# An antibody Fv against a Streptomyces SPOR domain-containing protein

The starting design is an antibody Fv whose heavy and light loops rest against a SPOR domain-containing protein from Streptomyces. All structures and binding outcomes here are computed, not measured, and may be mistaken.

Starting design: VH: QVQLVQSGAEVKKPGASVKVSCKASGYDISKHILNWVRQAPGQGLEWMGEILPSIGNAYYDEKFQGRVTMTRDTSISTAYMELSRLRSDDTAVYYCARVVYRKKERSIYWGQGTTVTVSS VL: DIQMTQSPSFLSASVGDRVTITCRASQSIGEALAWYQQKPEKAPKRLIYKASTLESGVPSRFSGSGSGTEFTLTISSLQPEDFATYYCQQTLSDSPTFGQGTKLEIK

Target: MSTLTAQMSSDGGPWRLYVVLYGESEWPTARFASGPVPTGADRREALAALGYEVVPGAEWAWIEDSQKPDDDSTPVVLIAAVDVREQEEVTA

This is the structural model for those sequences.
Amino acid sequence: MSTLTAQMSSDGGPWRLYVVLYGESEWPTARFASGPVPTGADRREALAALGYEVVPGAEWAWIEDSQKPDDDSTPVVLIAAVDVREQEEVTA
Amino acid sequence: QVQLVQSGAEVKKPGASVKVSCKASGYDISKHILNWVRQAPGQGLEWMGEILPSIGNAYYDEKFQGRVTMTRDTSISTAYMELSRLRSDDTAVYYCARVVYRKKERSIYWGQGTTVTVSS
Amino acid sequence: DIQMTQSPSFLSASVGDRVTITCRASQSIGEALAWYQQKPEKAPKRLIYKASTLESGVPSRFSGSGSGTEFTLTISSLQPEDFATYYCQQTLSDSPTFGQGTKLEIK
């Protein structure tokens, strides 16, 4: 199984959690209602619903950036990231 | 087999609420995102929102924010969509749908649809 | 919102014809586009996702192409069971929106 990256980000409203599939424009995504930052457990449940699991021992890492990377006067973007792997298919 | 069976047709007056159920069989409802989509007579499809049944988190399209509530009871493998303050333009067939994200089996399982008619 | 516009709204063709349906997005959506078929009084059936990837079990006469803002669904040799309404859907944004539909009628 290959290791992939999942990210969770917000542009000031609802949080989106998605699995980055390089070379594709459509990524598995779960969407959260506006409100508190989804918990680690919520994120795991969302990843499971997308067919993924957090790699054992991996921890979420938070990144703060500007909407325009070179312009710190633009709105803050918060991104959480973690290493994931595809869940094995359950037969029957 | 995966099946989604929805509650029966409803006739409502403007201002009322409707709650449509979607009972899942053949899979664990708590492990998959469930979508709600509607289709007015002679119109295209309209996405309403999604729910992650394991935790009860729902996300609604802005058009329905404040009028729609999506819930579930995993003990009976059932999801619900409730739409309040009904108007005549809410007359539509309402569908629940499960999207599968697996690499080799990307598919959508649809409920049979629930006709909701809003008339005075 | 990303608006999706289909053309034509109605299409009449004969069995065996090659038909093409176009979908345009109001802004670039990359390849985040799906195609659906809906027969009267039935739930929609997804035919294509990621602009060009066929769903399992969909006949090979169906194909999709495009990226960015313009997309096409092609049926290479129309069959009697293909008369239906076809919808495109953008799957990029938080509010996945559908085109208004193309009704395909068999002459």
């Amino acid at each position: 199984m290959s290791t992939l990256t999942a990210q969770m980000s917000s542009d000031g409203g609802p949080w989106r959690l998605y699995v980055v599939l390089y070379g594709e424009s459509e990524w598995p995504t779960a969407r959260f209602a506006s409100g508190p930052v989804p918990t680690g457990a919520d994120r795991r449940e969302a990843l499971a619903a997308l067919g993924y699991e957090v790699v054992p021992g991996a921890e979420w890492a938070w990144i703060e950036d500007s909407q325009k990377p070179d312009d710190d006067s633009t709105p803050v973007v918060l991104i959480a990231a973690v290493d994931v792997r595809e869940q094995e298919e359950v037969t029957a | 087999q995966v099946q989604l069976v929805q509650s029966g047709a409803e006739v409502k007056k403007p201002g009322a609420s409707v709650k449509v159920s979607c009972k899942a069989s053949g899979y664990d409802i708590s492990k998959h995102i469930l979508n709600w989509v509607r289709q007015a007579p002679g119109q295209g499809l309209e996405w309403m929102g999604e729910i992650l049944p394991s935790i009860g988190n729902a996300y609604y399209d802005e058009k329905f924010q404040g009028r729609v509530t999506m819930t579930r009871d995993t003990s009976i493998s059932t999801a619900y969509m409730e739409l309040s303050r009904l108007r005549s333009d809410d007359t539509a067939v309402y569908y629940c749908a499960r999207v599968v994200y697996r690499k080799k089996e990307r598919s959508i399982y649809w409920g049979q649809g629930t006709t909701v008619t809003v008339s005075s | 919102d990303i608006q999706m516009t289909q053309s034509p709204s109605f299409l009449s063709a004969s069995v065996g014809d090659r038909v093409t349906i176009t979908c345009r997005a109001s802004q670039s959506i990359g390849e985040a586009l799906a195609w659906y078929q809906q027969k009267p009084e039935k739930a929609p059936k997804r035919l294509i996702y990621k602009a060009s990837t066929l769903e399992s079990g969909v006949p090979s006469r169906f194909s999709g192409s495009g990226s960015g803002t313009e997309f096409t669904l092609t049926i290479s040799s129309l069959q009697p069971e293909d008369f239906a309404t076809y919808y495109c859907q953008q799957t990029l944004s938080d509010s996945p929106t559908f085109g208004q539909g193309t009704k395909l009628e068999i002459k």

Numbering runs sequentially along each chain. Antibody residues are marked heavy or light; all others are the target's.

Heavy Leu52, Ser54 and Ile55 lie along the target helix bearing Asp42, Glu45 and Ala46. Heavy Glu50 and light Asp94 pair with target Arg31, heavy Tyr101 rests on target Pro28 and Leu50, and the light chain meets the target loop from Glu24 to Glu26.

## Heavy N57S

Q: Heavy Asn57 hydrogen-bonds to the backbone of Arg31 and Ala33 and leans on Phe32. Is N57S predicted to gain or lose affinity relative to the start?

A: It gains predicted affinity and is carried forward. The serine keeps the Ala33 bond, while heavy Ile55 now reaches Phe32. A smaller side chain may let the loop settle more comfortably.

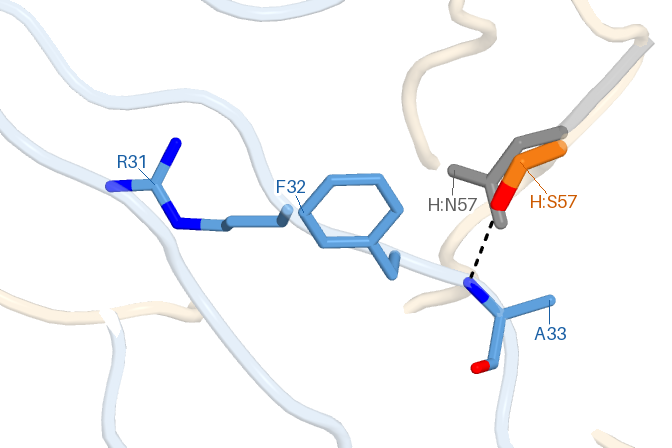
Heavy N57S beside Arg31, Phe32 and Ala33, with the old side chain gray, the new one orange and target residues blue. Throughout, dashed lines are the polar contacts of just the one model drawn; the text follows the consensus of the predictions, so the two can differ.

## Light T91S

Q: Light Thr91 hydrogen-bonds to Glu26. True or false: relative to the best design so far, T91S is expected to favor binding.

A: False; predicted binding is about the same, and the replacement is not adopted here. Serine makes the same bond, suggesting that threonine's methyl group adds little.

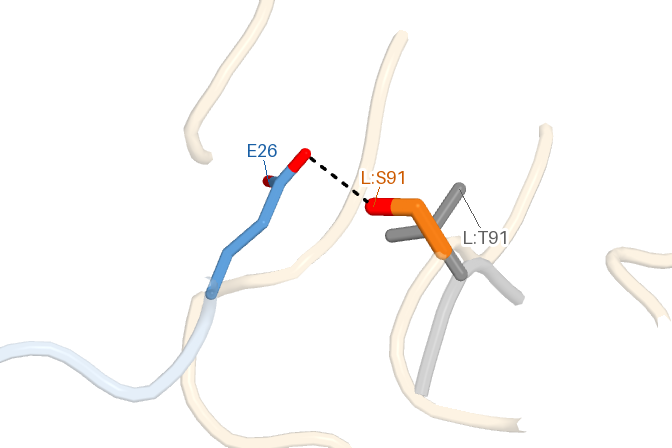
Light T91S beside target Glu26.

## Heavy E50W + light L92S

Q: Heavy Glu50 lies against Arg31, forming a salt bridge and bonding to its backbone, while light Leu92 grazes Ser25. Is this pair of replacements predicted to improve on the best design so far?

A: No, it is a large step backward, with no reliable placement on the target. Trading Arg31's charge partner for a bulky ring is a plausible cause, though the two replacements cannot be separated.

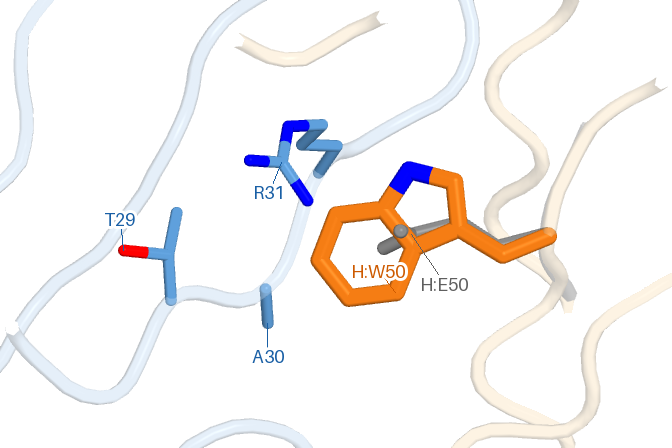
Heavy E50W, laid onto the earlier design's pose, near target Thr29, Ala30 and Arg31.

## Heavy S54M

Q: Heavy Ser54 sits against Glu45 on the helix. How does S54M look for binding?

A: Poor; predicted binding deteriorates. Methionine still rests on Glu45 and finds no new partner. A long, greasy side chain probably suits this charged surface less than a small polar one.

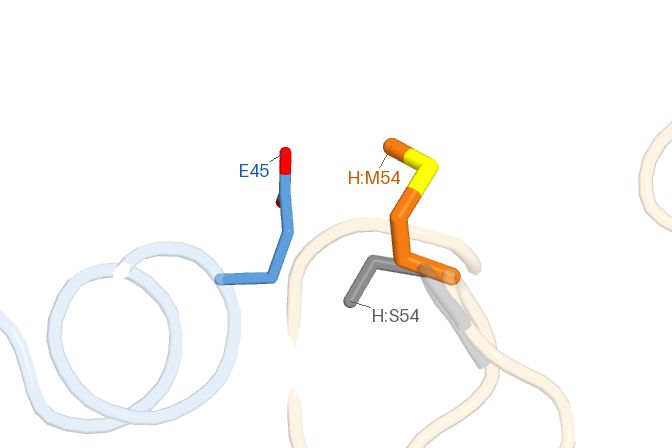
Heavy S54M beside target Glu45.

## Heavy K31A + light E31T

Q: Heavy Lys31 only brushes Ala48 and Ala49, and light Glu31 bonds to Ser25 through its own backbone. Should we expect this design to lose or gain affinity?

A: It gains predicted affinity and becomes the best design so far. Both positions keep their contacts, which therefore do not explain the gain, and neither replacement can take the credit alone.

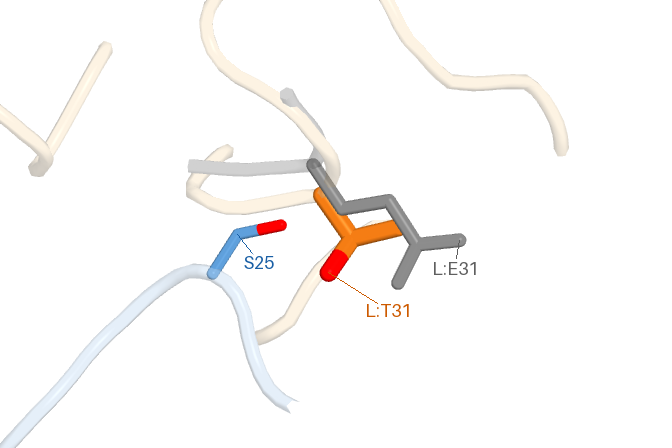
Light E31T beside target Ser25.

## Heavy I55G

Q: Heavy Ile55 nestles against Phe32, Asp42 and Glu45. True or false: I55G would favor modelled binding.

A: False; it is predicted to disfavor binding strongly, and no dependable pose emerges. Glycine has no side chain to fill the space between Phe32 and the helix, and it may also loosen the antibody loop.

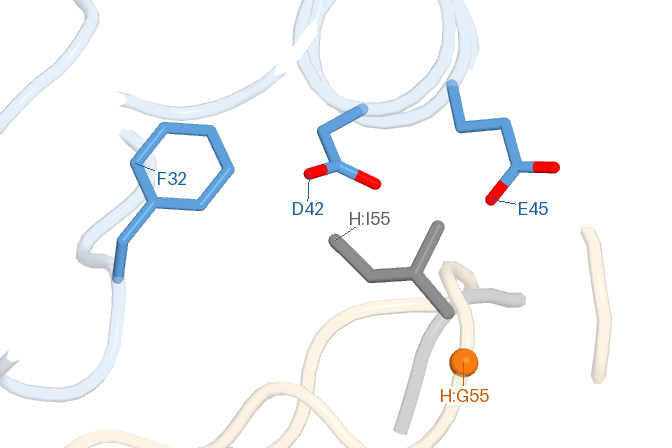
Heavy I55G with target Phe32, Asp42 and Glu45.

## Heavy R102K + light G30I + light S93N

Q: Heavy Arg102 bonds to the Ala48 backbone and rests on Gly51. Light Gly30 skims Ser25, and light Ser93 skims Arg31. Is this design a predicted improvement?

A: No, a step backward. The isoleucine meets Ser25, but the lysine only grazes Glu89 and the asparagine stays marginal at Arg31. Heavy Leu52 loses its packing against Ala30 and Phe32, as does light Asp94 against Arg31. These losses may outweigh the new contact, though no single replacement can be blamed.

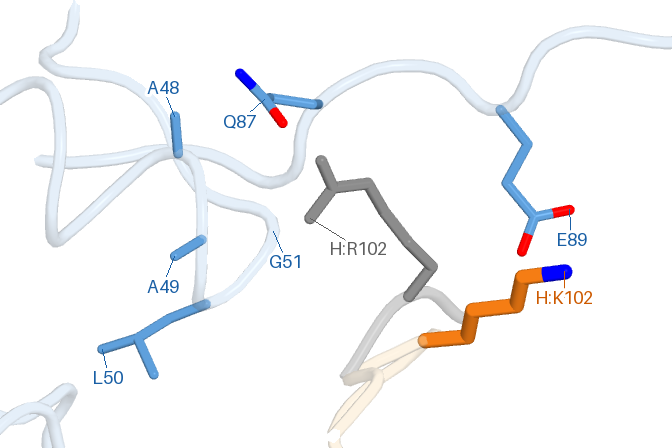
Heavy R102K near target Ala48, Gly51 and Glu89.

## Heavy A31K + heavy K104G + light T91S

Q: Heavy Ala31 brushes Ala48 and Ala49, heavy Lys104 lies against Glu89, and light Thr91 bonds to Glu26. Does this design lose or gain computed affinity?

A: It gains computed affinity, and all three replacements are carried forward. The restored lysine grazes Ala49, the glycine lightly meets Leu21, Pro28 and Tyr52, and the serine keeps the Glu26 bond. Elsewhere, heavy Arg106 gains a salt bridge with Glu26, and the backbone of light Asp94 bonds to Arg31. Glycine might let heavy CDR3 reshape, but its effect is not isolated.

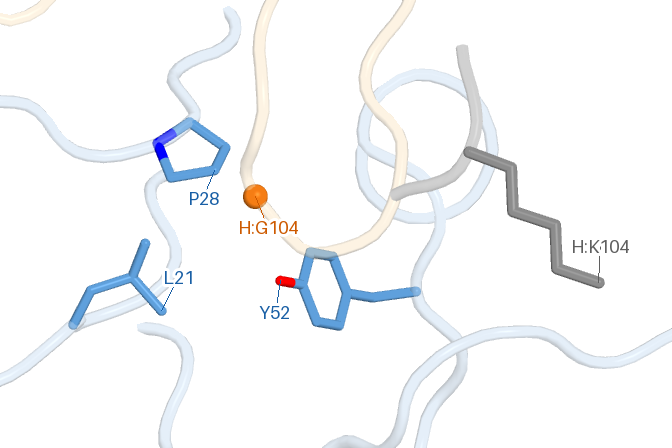
Heavy K104G, with the old binder laid onto the new pose, near target Leu21, Pro28 and Tyr52.

## Heavy S57A + heavy G104Y + light G30S

Q: Heavy Ser57 bonds to the Ala33 backbone, heavy Gly104 skims Leu21, Pro28 and Tyr52, and light Gly30 skims Ser25. True or false: these replacements are expected to favor binding.

A: False; predicted binding is far worse. The alanine touches Phe32 but loses the Ala33 bond, the tyrosine rests on Leu21, and light Ser30 has no lasting contact. Light Asp94 adds packing against Arg16. The lost hydroxyl, or the flexibility of either glycine, may matter more than the added packing.

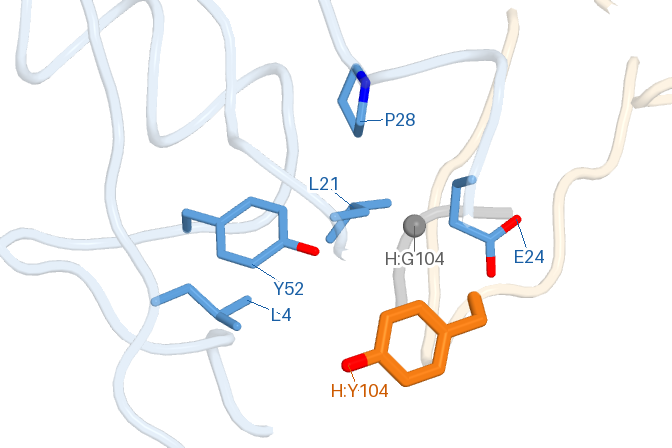
Heavy G104Y near target Leu21, Pro28 and Tyr52.

## Heavy S57F + light D94W

Q: Heavy Ser57 holds the Ala33 backbone, and light Asp94 forms salt bridges with Arg16 and Arg31. Are aromatic replacements predicted to improve on the best design so far?

A: No, they are a large step backward. Phenylalanine lies against Phe32, Ala33 and Asp42, while tryptophan rests on both arginines and keeps the backbone bond to Arg31. The salt bridges and the serine's bond are gone, and ring packing apparently cannot make up for their combined loss.

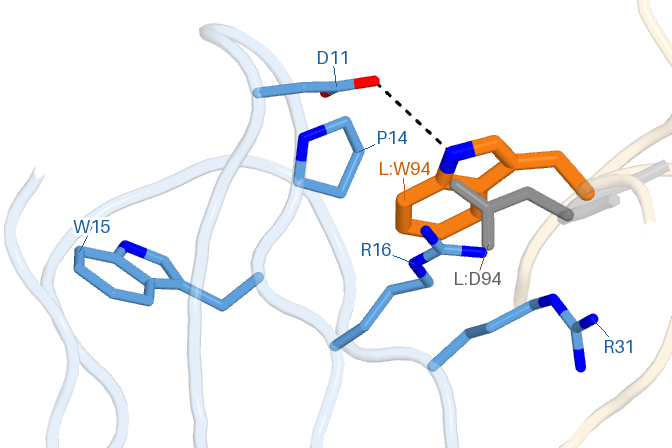
Light D94W near target Pro14, Arg16 and Arg31.

## Heavy K31A + heavy H32D + light G30Y

Q: Heavy Lys31 grazes Ala49, heavy His32 has no consistent partner, and light Gly30 grazes Ser25. How does this design look for binding?

A: Poor; predicted binding deteriorates sharply. The new residues make only glancing contacts, alanine with Ala48 and Ala49, aspartate with Ala49 and tyrosine with Ser25, leaving the drop unexplained. Heavy K31A appeared in an earlier gain, so suspicion leans toward the other two.

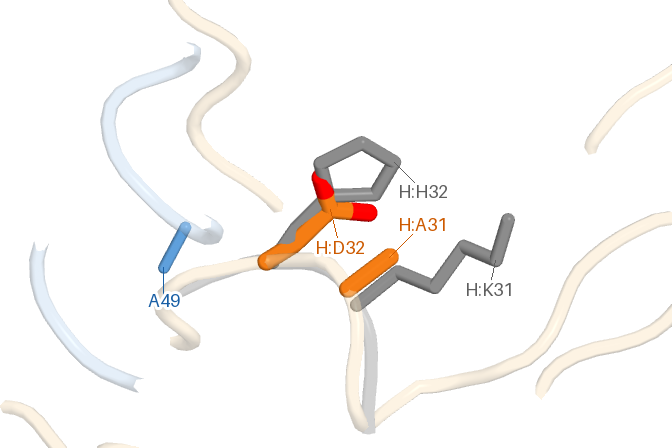
Heavy K31A + heavy H32D beside target Ala49.

## Heavy A58L

Q: Heavy Ala58 just reaches Phe32 and Ala33. Is A58L expected to lose or gain affinity?

A: It loses predicted affinity. Its backbone bonds to that of Ala33, heavy Leu52 reaches Ala49, and heavy Ser57 meets Phe32. However, heavy Ser57 gives up its Ala33 bond and heavy Ser54 its packing against Glu45. The larger side chain seems to shift the loop unfavorably.

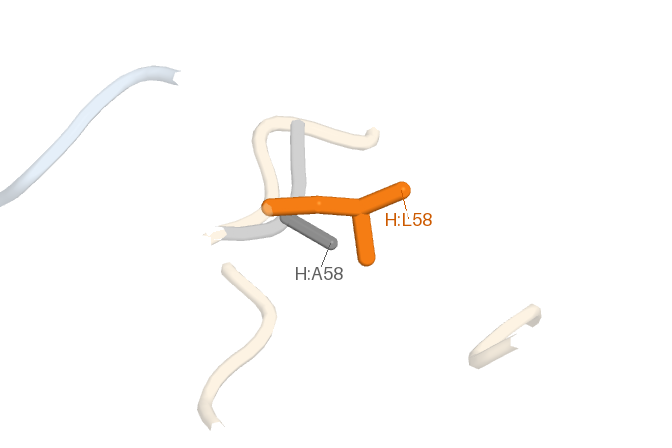
Heavy A58L, with no target residue near enough to be drawn.

## Heavy E50R

Q: Heavy Glu50 engages both the charge and the backbone of Arg31. True or false: E50R is predicted to favor binding.

A: False; predicted binding falls steeply, and the pose becomes uncertain. Arginine would set one positive charge against another. Together with the tryptophan design, this suggests that the acid matters here.

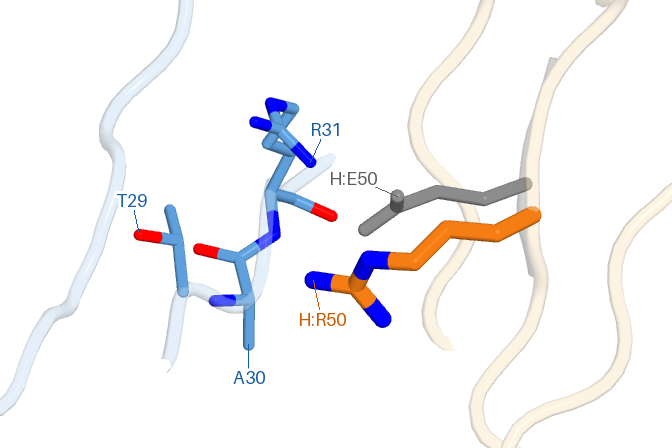
Heavy E50R, laid onto the earlier design's pose, near target Thr29, Ala30 and Arg31.

## Heavy I55N

Q: Heavy Ile55 contacts Phe32, Asp42 and Glu45. Is asparagine, similar in size but polar, a predicted improvement?

A: No, a large step backward, without a trustworthy pose. Since glycine also fares badly, this spot probably needs nonpolar bulk against Phe32, despite the neighboring acids.

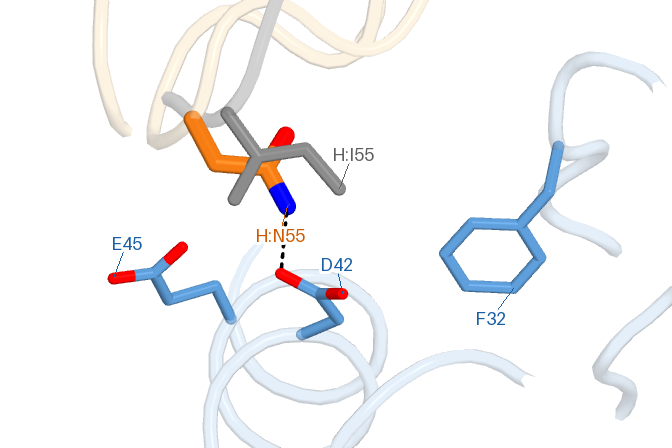
Heavy I55N with target Phe32, Asp42 and Glu45.

## Heavy R106K

Q: Heavy Arg106 forms a salt bridge with Glu26. How does R106K look for binding?

A: Promising: predicted binding improves, and the replacement is kept. Lysine makes the same salt bridge, so the contacts alone give no explanation. Its more compact charged tip may fit better.

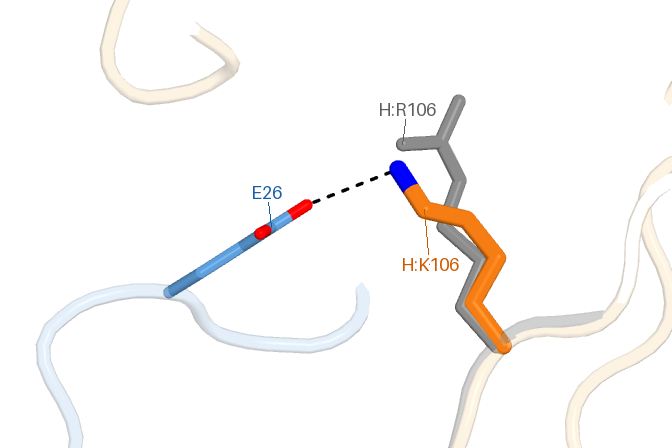
Heavy R106K beside target Glu26.

## What this target wants

The best design overall carries heavy N57S + heavy K104G + heavy R106K + light E31T + light T91S. It is predicted to bind far better than the start, with a confidently modelled interface.

Final design: VH: QVQLVQSGAEVKKPGASVKVSCKASGYDISKHILNWVRQAPGQGLEWMGEILPSIGSAYYDEKFQGRVTMTRDTSISTAYMELSRLRSDDTAVYYCARVVYRKGEKSIYWGQGTTVTVSS VL: DIQMTQSPSFLSASVGDRVTITCRASQSIGTALAWYQQKPEKAPKRLIYKASTLESGVPSRFSGSGSGTEFTLTISSLQPEDFATYYCQQSLSDSPTFGQGTKLEIK

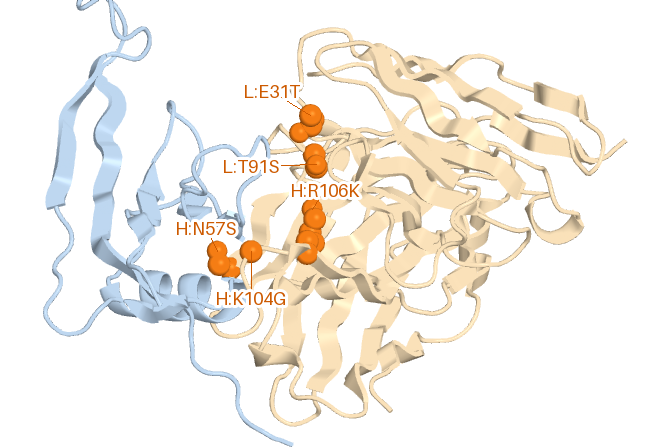
The whole final complex, with the target pale blue, the binder pale orange and side chains that differ from the start as orange spheres.

The predictions favor matched charges: acids at heavy 50 and light 94 for target Arg31, with the latter also reaching Arg16, and lysine at heavy 106 for Glu26. Either serine or threonine at light 91 can offer Glu26 a hydroxyl.

Around Phe32 and the helix, they favor hydrophobic heavy Ile55 among small neighbors, heavy Ser54, Ser57 and Ala58. Heavy Gly104 and light Thr31 belong to favored combinations, though their separate contributions are unknown. Heavy Ile33, Leu52, Tyr59 and Tyr101 supply packing but are never varied.

The predictions argue against replacing the acids that face the target's arginines, putting glycine or a polar residue at heavy 55, and enlarging its small neighbors. On this surface, added packing repeatedly fails to compensate when existing hydrogen bonds or salt bridges are lost.